# A helical minibinder on the mixed surface of a cystatin-like protein

## The site and its chemistry

The target was cystatin-like isoform X1 from Diprotodontia, the marsupial order that includes kangaroos. The site posed a mixed problem: exposed aromatic and aliphatic side chains sat close to both positive and negative charges, and polar loops ran along the edges. A binder had to cover the greasy parts without burying a charge badly, and still satisfy the loops. The binder was a small helical protein of 76 residues.

The structures and binding outcomes in this document are computational predictions, not laboratory measurements.

Target sequence: MARPWHMPLILLLIVTPLTSPIQDQSRYPSMRIYQDIPKTQSYMPQALRFAVKEYNQASEDTNIYKVVQVIQAQEKVTSSLRYHMTIKLGRTICRKSLTDHVHCPIEENSSWRKYINCSLEVFALPWLNRYSLMNWNCSDT

Starting binder: SEASRAKIQLGNYLRQLAEKEGDPEKAEKLRAEARKLYLEHHPDLDDPGERRAAFVSYMLSTDVKPEDLLAFLRSQ

A model of the two together, with the target as the first chain:
């Protein structure tokens, strides 16, 4: 007495890794790291310019500070544009009260020479030309 | 402004070429050129909507995750 053998249809899915190692890491992280100012490849120059302007406006020093070095910067692109920057600022010979600060060399006189290291974070809405300084910590070098 | 719109469109075309490019180094160079076009010409757009669209194009030339881009678009 032979009965037909009812075999359940088992769909054997060969689980190959559907994702190989992702081909290009630049496609996955929404963060870029910079060790100098990228002139034409991000909004970091605008964000940095804003942050330095805010520093000079808040500073009690009579003279303008400018960026001597970008030690590190990170750009995070999510639902907002965010820059976290570590920079070295140097005191210039230019007084804040002057109207033209185009050529402001660093002060070299040891009595007035000053450098500071700053860690800062800027949120940017570049299509509105709006920048916000979120976090700011500076110390003497 | 018409020249600025043309430069933005060129950036868009460069991004499309980068998506089809098999060499990762060449693809990144194309995206970098697109970013340069967006950054240089975005401020010359008079319309806020056009400026926002150019910024979205900039985001697309980065390694932004699709879910973050969608979250940005929904927040507008």
């Amino acid at each position: 007495m032979a009965r037909p053998w009812h075999m359940p249809l088992i769909l054997l899915l060969i689980v190959t890794p559907l994702t190989s190692p992702i081909q290009d890491q630049s496609r996955y992280p929404s963060m870029r790291i910079y060790q100098d100012i990228p002139k034409t490849q991000s909004y970091m120059p605008q964000a940095l310019r804003f942050a330095v302007k805010e520093y000079n406006q808040a500073s009690e020093d009579t003279n303008i500070y400018k960026v001597v070095q970008v030690i590190q910067a990170q750009e995070k692109v999510t639902s907002s544009l965010r820059y976290h920057m570590t920079i070295k600022l140097g005191r210039t010979i230019c007084r804040k009260s002057l109207t033209d600060h185009v050529h402001c060399p660093i002060e070299e006189n040891s009595s007035w020479r000053k450098y500071i290291n700053c860690s800062l974070e800027v949120f940017a809405l570049p299509w509105l030309n709006r920048y916000s300084l979120m976090n700011w910590n500076c110390s003497d070098t | 402004s018409e020249a600025s719109r043309a430069k933005i469109q060129l950036g868009n075309y460069l991004r499309q070429l980068a998506e089809k490019e098999g060499d990762p180094e060449k693809a990144e160079k194309l995206r970098a050129e697109a970013r340069k076009l967006y950054l240089e010409h975005h401020p010359d757009l008079d319309d806020p909507g056009e400026r926002r669209a150019a910024f979205v194009s900039y985001m697309l030339s980065t390694d932004v995750k699709p879910e973050d881009l969608l979250a940005f678009l929904r927040s507008q």

In the starting model, binder helix 3 crossed the middle of the site. Its Phe55 lay against the target's Tyr43, Leu81, Pro126 and Trp127, and its Met59 against the target's Val77. Binder helix 2 followed the target's Thr40–Tyr43 stretch, while helix 4 reached the target's Ser79 and Trp127. Each step below was compared with the template, meaning the best design up to that point.

## Helix 3 and the loop after it

The first step combined Y58M + D63P. Binder Tyr58, on helix 3, packed against the target's Ser42 and Tyr43 and hydrogen-bonded to its Glu75. Asp63, in the following loop, made only slight contact with the target's Ser30 and Met31. The pair ranked lower, and the template stayed as it was. No clear pose emerged, so new contacts cannot be described. One likely factor is that methionine cannot replace tyrosine's hydrogen bond to Glu75.

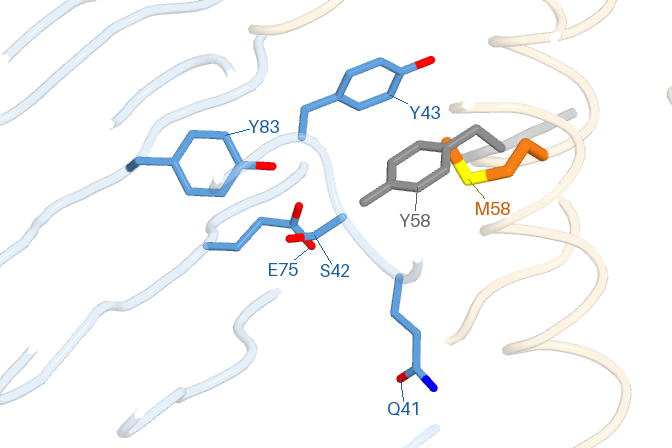
Y58M laid onto the earlier pose, with the old side chain in gray, the new one in orange and target residues including Ser42, Tyr43 and Glu75 in blue. These views use one predicted model apiece and draw its polar contacts as dashes; the text goes by what most predictions agree on, which may be fewer bonds.

The second step joined T62V + A71M. Binder Thr62, near the end of helix 3, had no lasting target contact, and Ala71, on helix 4, only grazed the target's Ser79. The calculation favored the pair, which became the new template. Val62 now packed on the target's Val77 and Met71 on Ser79. The pose also shifted, and binder Tyr58 gained a hydrogen bond to the target's Arg32. Val62 probably helped by putting a nonpolar side chain beside another, though the two swaps were not separated.

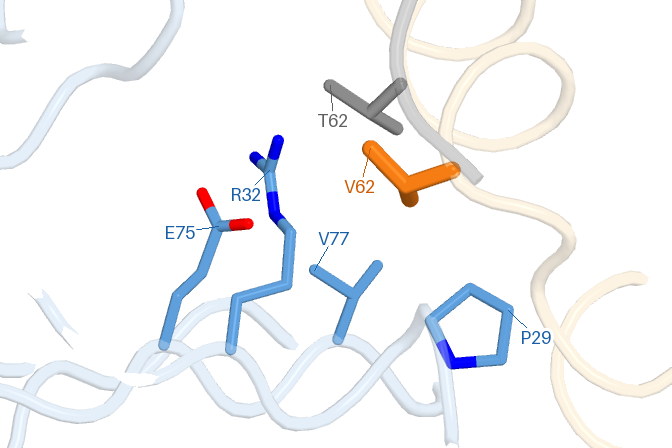
T62V beside the target's Pro29, Arg32, Glu75 and Val77.

Next came D63Y + V64F, both in the loop after helix 3. Asp63 rested on the target's Pro29, and Val64 on its Val77 and Thr78. The predicted effect was strongly negative, and the template was kept. The model gave no dependable pose. Two large rings in place of smaller side chains may have been too bulky for this loop.

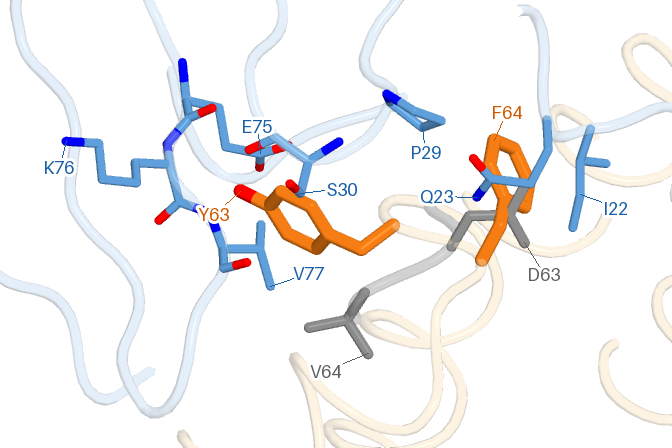
D63Y and V64F laid onto the earlier pose, near the target's Pro29, Ser30, Glu75 and Val77.

## The Gln41 and Trp127 edges

The following step was A32Q + R52Y. Binder Ala32, on helix 2, just brushed the target's Gln41, while Arg52, on helix 3, packed on its Trp127. This pair ranked higher and was carried forward as the template. Gln32 packed on Gln41 and its backbone hydrogen-bonded to that residue; Tyr52 kept the contact with Trp127. In the shifted pose, binder Val62 lay against the target's Arg32 instead of Val77. A plausible reason for the gain is that an aromatic ring suits Trp127 better than a charged chain, but the pair was scored together.

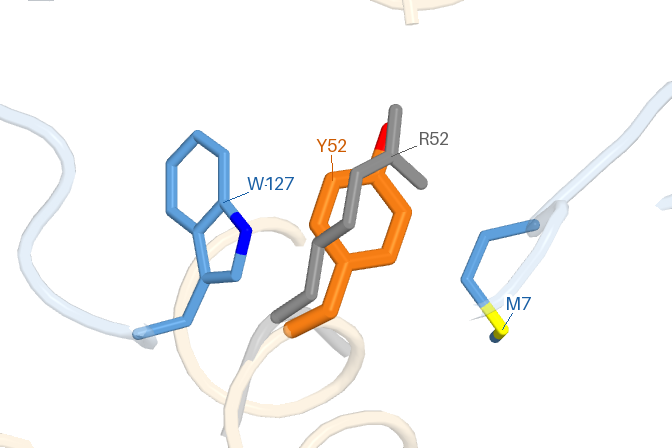
R52Y beside the target's Met7 and Trp127, with the old binder laid onto the new pose.

V62K + F72Y were then tried together. Binder Val62 packed on the target's Arg32, and Phe72, on helix 4, covered its Val77, Ser79, Ser80 and Trp127. The calculation strongly disfavored the pair, leaving the template unchanged. Lys62 formed a salt bridge with the target's Glu75, and Tyr72 touched Phe123 but lost Val77. Binder Gln32 and Arg35 both lost their hydrogen bonds to Gln41. Adding positive charge in the neighborhood of Arg32 may have cost more than the salt bridge returned.

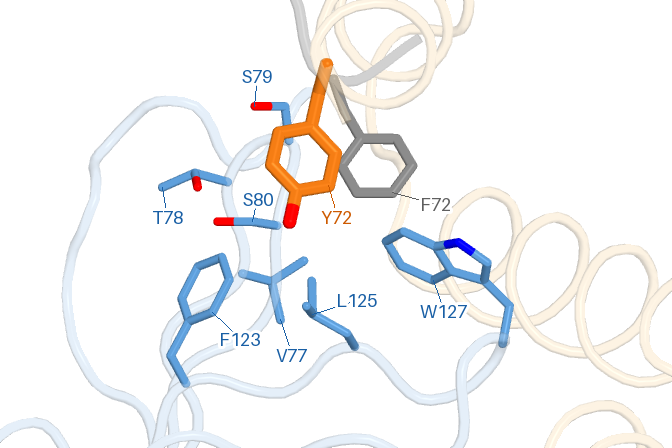
F72Y near the target's Val77, Ser79, Ser80, Phe123 and Trp127.

## His42 and the Asp63 loop

The next step paired H42A + D63W. Binder His42, on helix 2, packed on the target's Tyr43, and its side chain hydrogen-bonded to the backbone of Pro126. Asp63 had marginal contact with the target's Arg27, Tyr28 and Pro29. The pair ranked far lower, so the template held. No trustworthy pose was found. Alanine cannot make histidine's side-chain hydrogen bond, which probably contributed.

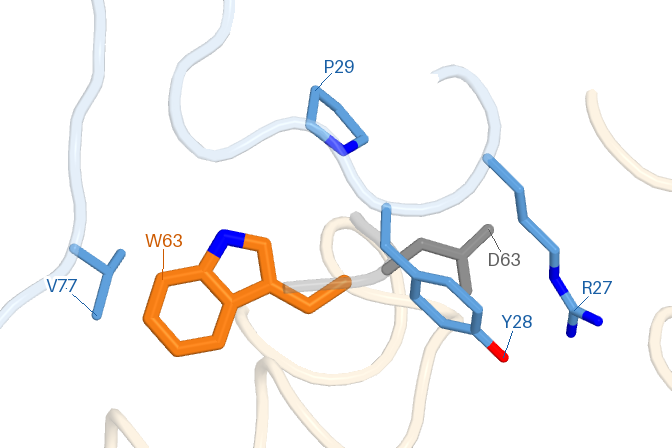
D63W laid onto the earlier pose, near the target's Arg27, Tyr28, Pro29 and Val77.

## Gln32, with Val62 and Ser75

Q32A + V62T came next. In the template, binder Gln32 packed on the target's Gln41 and bonded to it through its backbone, and Val62 packed on Arg32. The predicted effect was negative, and neither swap was retained. Ala32 and Thr62 were left with only faint contact to those same target residues, and binder Lys65 came away from Tyr28 and Ser30. Alanine's shorter side chain offers less surface to Gln41, a likely part of the loss.

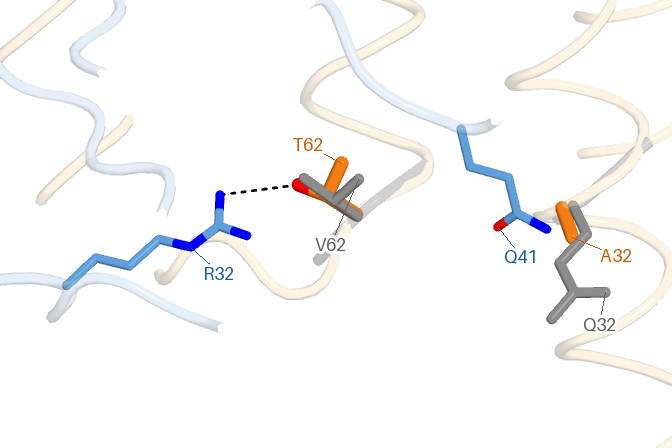
Q32A and V62T beside the target's Gln41 and Arg32, with the old binder laid onto the new pose.

Position 32 changed again in Q32L + S75F. Besides the Gln32 contacts, the template had binder Ser75, on helix 4, packing on the target's Ser79 and hydrogen-bonding through its side chain to that residue's backbone. The pair was strongly disfavored, and the template did not change. The model offered no reliable pose. Phenylalanine cannot supply serine's side-chain hydrogen bond, which may explain some of the drop.

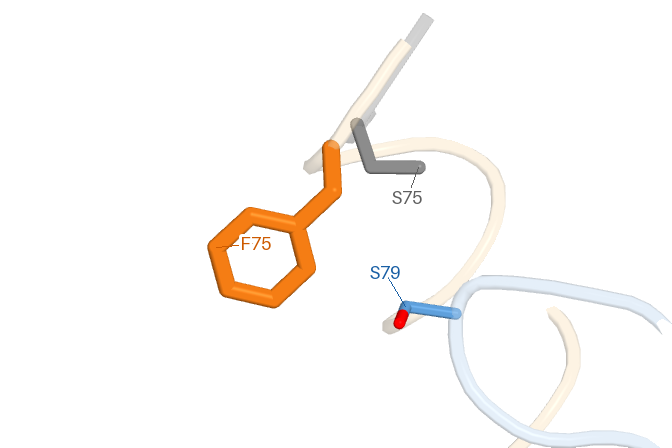
S75F beside the target's Ser79.

## Tyr52 against Trp127

Y52A + V62T changed helix 3 at two points. Binder Tyr52 packed on the target's Trp127, and Val62 on its Arg32. The pair ranked far lower and was not carried forward. Ala52 still touched Trp127, but Thr62 met Val77 only weakly, and binder Tyr58 no longer packed on Glu75. The small alanine probably covers Trp127 less well than tyrosine does.

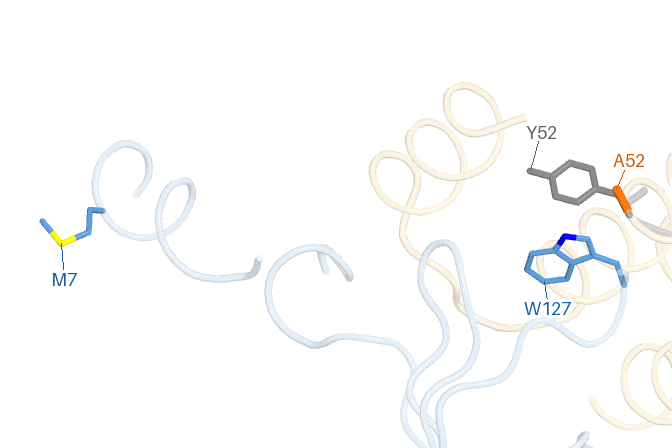
Y52A beside the target's Met7 and Trp127.

A companion step, Y52M + V62T, began from the same two contacts. Its predicted effect was also strongly negative, and the template remained in place. Met52 packed on Trp127, yet Thr62 had no stable target contact. Some contacts from binder helix 2 to the target's Gln41 and Thr40 were lost too. Methionine is nonpolar and fairly long, so the lack of an aromatic ring is a possible reason for the result.

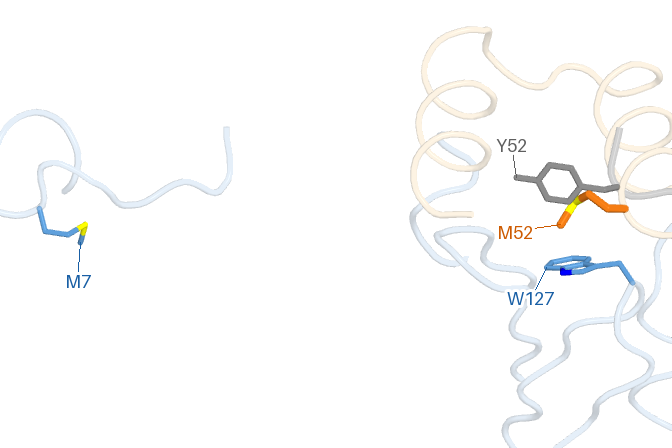
Y52M beside the target's Met7 and Trp127.

## Gly49 and Asp68

G49W + D68R changed two lightly used positions. Binder Gly49, on helix 3, had no settled target contact, and Asp68, on helix 4, skimmed the target's Ser30 and Val77. The calculation strongly disfavored the pair, and the template was unaltered. No pose could be trusted. Tryptophan adds great bulk where glycine had no side chain, and that may have disturbed the fit.

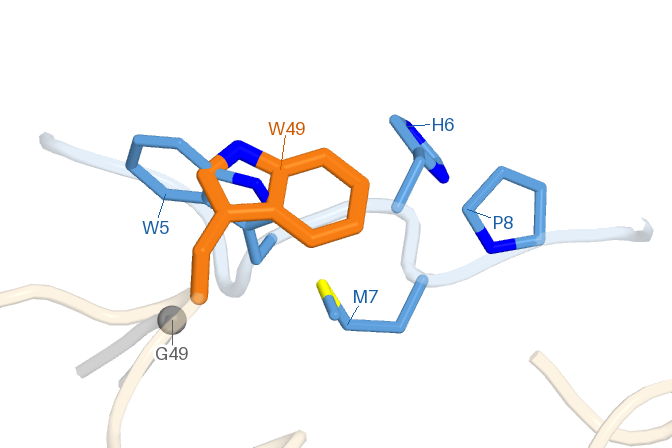
G49W laid onto the earlier pose, near the target's Trp5, His6, Met7 and Pro8.

## Leu39 and Phe72

L39M + F72E altered two packing residues. Binder Leu39, on helix 2, covered the target's Thr40, Gln41, Ser42 and Tyr43; Phe72 covered Val77, Ser79, Ser80 and Trp127. The pair ranked far lower, and the template was retained. Met39 lost Thr40. Glu72 gained a salt bridge with the target's Arg32 but gave up Val77, Ser80 and Trp127. A charged side chain is a poor substitute for a nonpolar ring on that surface, which the new salt bridge apparently did not offset.

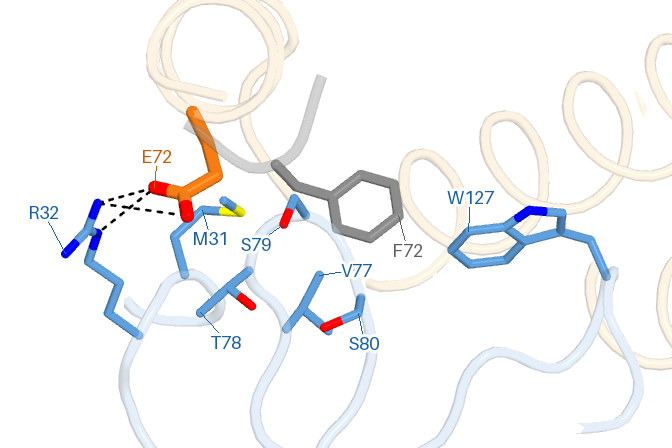
F72E near the target's Arg32, Val77, Ser79, Ser80 and Trp127.

## Val62 and its neighbors

Y52T + V62H returned to helix 3, where binder Tyr52 packed on the target's Trp127 and Val62 on Arg32. The pair was disfavored, and the template stood. Thr52 had little contact left with Trp127, while His62 packed on Val77. Binder Phe55 gained Ser80, but Gln32 and Arg35 lost their hydrogen bonds to Gln41. The weakened cover over Trp127 fits the lower rank.

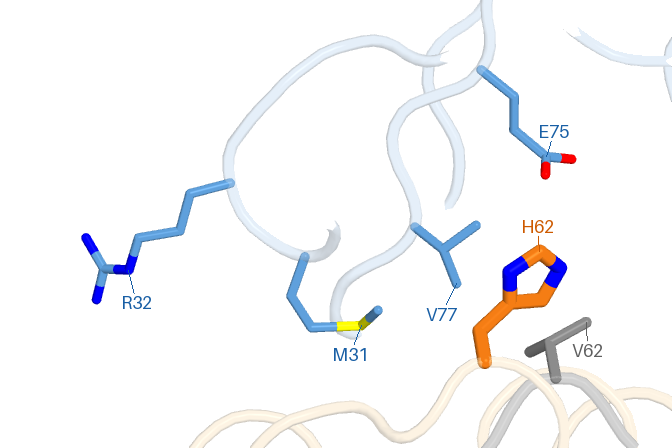
V62H near the target's Arg32, Glu75 and Val77.

With V62E + K65Y, the template contacts at stake were Val62 on the target's Arg32 and, in the loop, Lys65 on its Tyr28 and Ser30. The predicted effect was strongly negative; the template was not replaced. No firm pose was obtained. Glutamate's charge is opposite to that of Arg32, so simple charge matching does not explain the result, and the contacts leave it open.

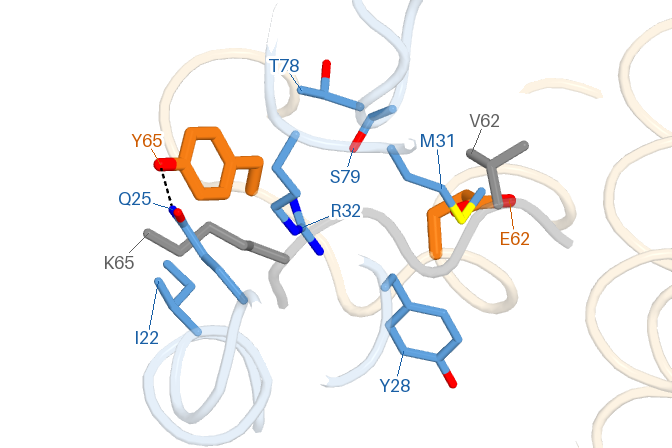
V62E and K65Y near the target's Tyr28, Met31, Arg32 and Ser79.

V62D + F72T again involved Val62 on the target's Arg32, this time with Phe72 on Val77, Ser79, Ser80 and Trp127. The pair ranked far lower, and the template was preserved. The predicted pose was too uncertain to read. Threonine is smaller than phenylalanine and has no ring, so poorer cover around Trp127 is a reasonable suspicion.

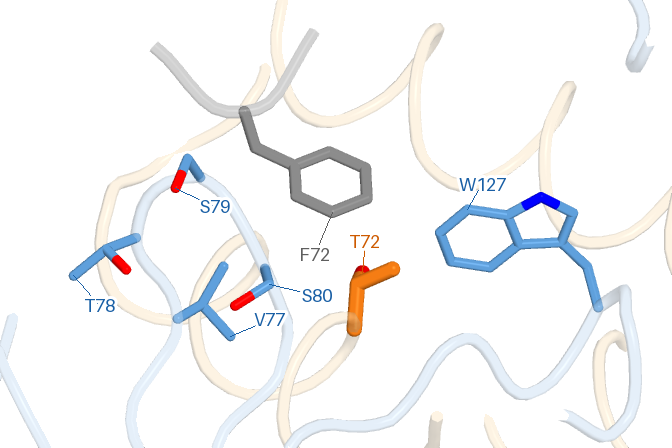
F72T laid onto the earlier pose, near the target's Val77, Ser79, Ser80 and Trp127.

## The outer contacts of helices 2, 3 and 4

K36Y + F72M joined two helices. Binder Lys36, on helix 2, packed on the target's Thr40, and Phe72 held its four contacts on the target. The calculation strongly disfavored the pair, so the template persisted. Tyr36 had no lasting target contact, and Met72 kept Ser79, Ser80 and Trp127 but lost Val77. New contacts with the target's Asn129 and Leu125 did not compensate. Methionine's lack of an aromatic ring may have mattered.

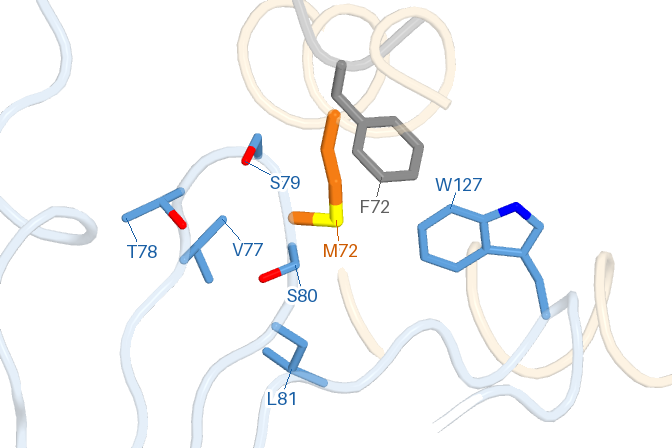
F72M near the target's Val77, Ser79, Ser80 and Trp127.

M59F + D68W involved binder Met59, packed on the target's Val77 from helix 3, and Asp68, in light contact with Ser30 and Val77. The pair ranked far lower, and the template was again kept. No convincing pose resulted. The added bulk of two ring-bearing side chains near Val77 may have been hard to accommodate.

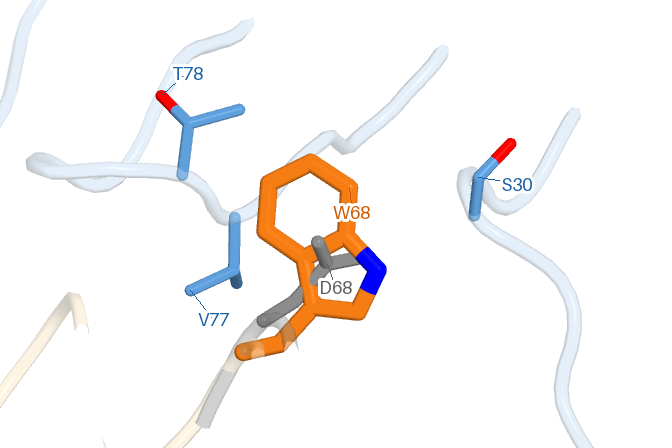
D68W laid onto the earlier pose, near the target's Ser30, Val77 and Thr78.

## The final interface

The best design overall was the template formed by A32Q + R52Y on top of T62V + A71M. The calculation ranked it far higher than the starting binder, with a confidently predicted interface.

Final binder: SEASRAKIQLGNYLRQLAEKEGDPEKAEKLRQEARKLYLEHHPDLDDPGERYAAFVSYMLSVDVKPEDLLMFLRSQ

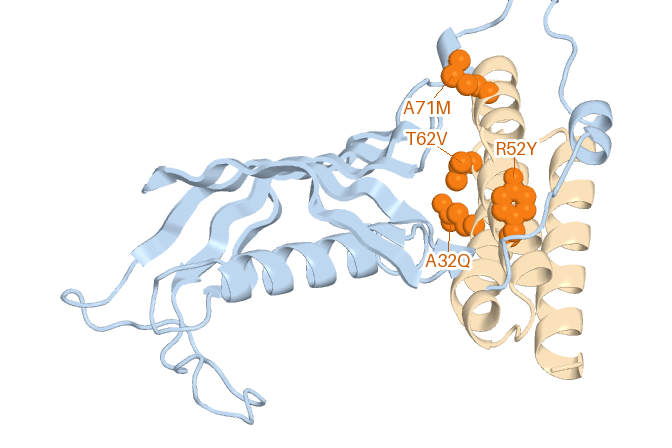
The whole final complex, with the target in pale blue, the binder in pale orange and the side chains that differ from the start as orange spheres.

## What this target wants from a binder

The predictions favor an aromatic-rich center. Binder Phe55 spans the target's Tyr43, Leu81, Pro126 and Trp127, and Tyr52 and Phe72 add cover on Trp127. At position 52, alanine, methionine and threonine all ranked lower than tyrosine; at position 72, tyrosine, glutamate, threonine and methionine all ranked far lower than phenylalanine. Each was tested with a partner swap, so the size of its own effect is uncertain.

Position 62 appears to want a compact nonpolar side chain. Pairs placing threonine, histidine or a charge of either sign there ranked below valine, even when a salt bridge to the target's Glu75 formed.

Around the edges, specific polar contacts seem worth keeping: Gln32 and Arg35 at the target's Gln41, Tyr58 at Arg32 and Glu75, His42 at the backbone of Pro126, and Ser75 at the backbone of Ser79. Replacing Gln32 with alanine or leucine was disfavored, again in pairs.

The predictions advise against large side chains at positions 49, 63, 64 and 68, and against trading aromatic cover for a new salt bridge. Those bulky swaps also came in pairs, so they are cautions rather than settled rules.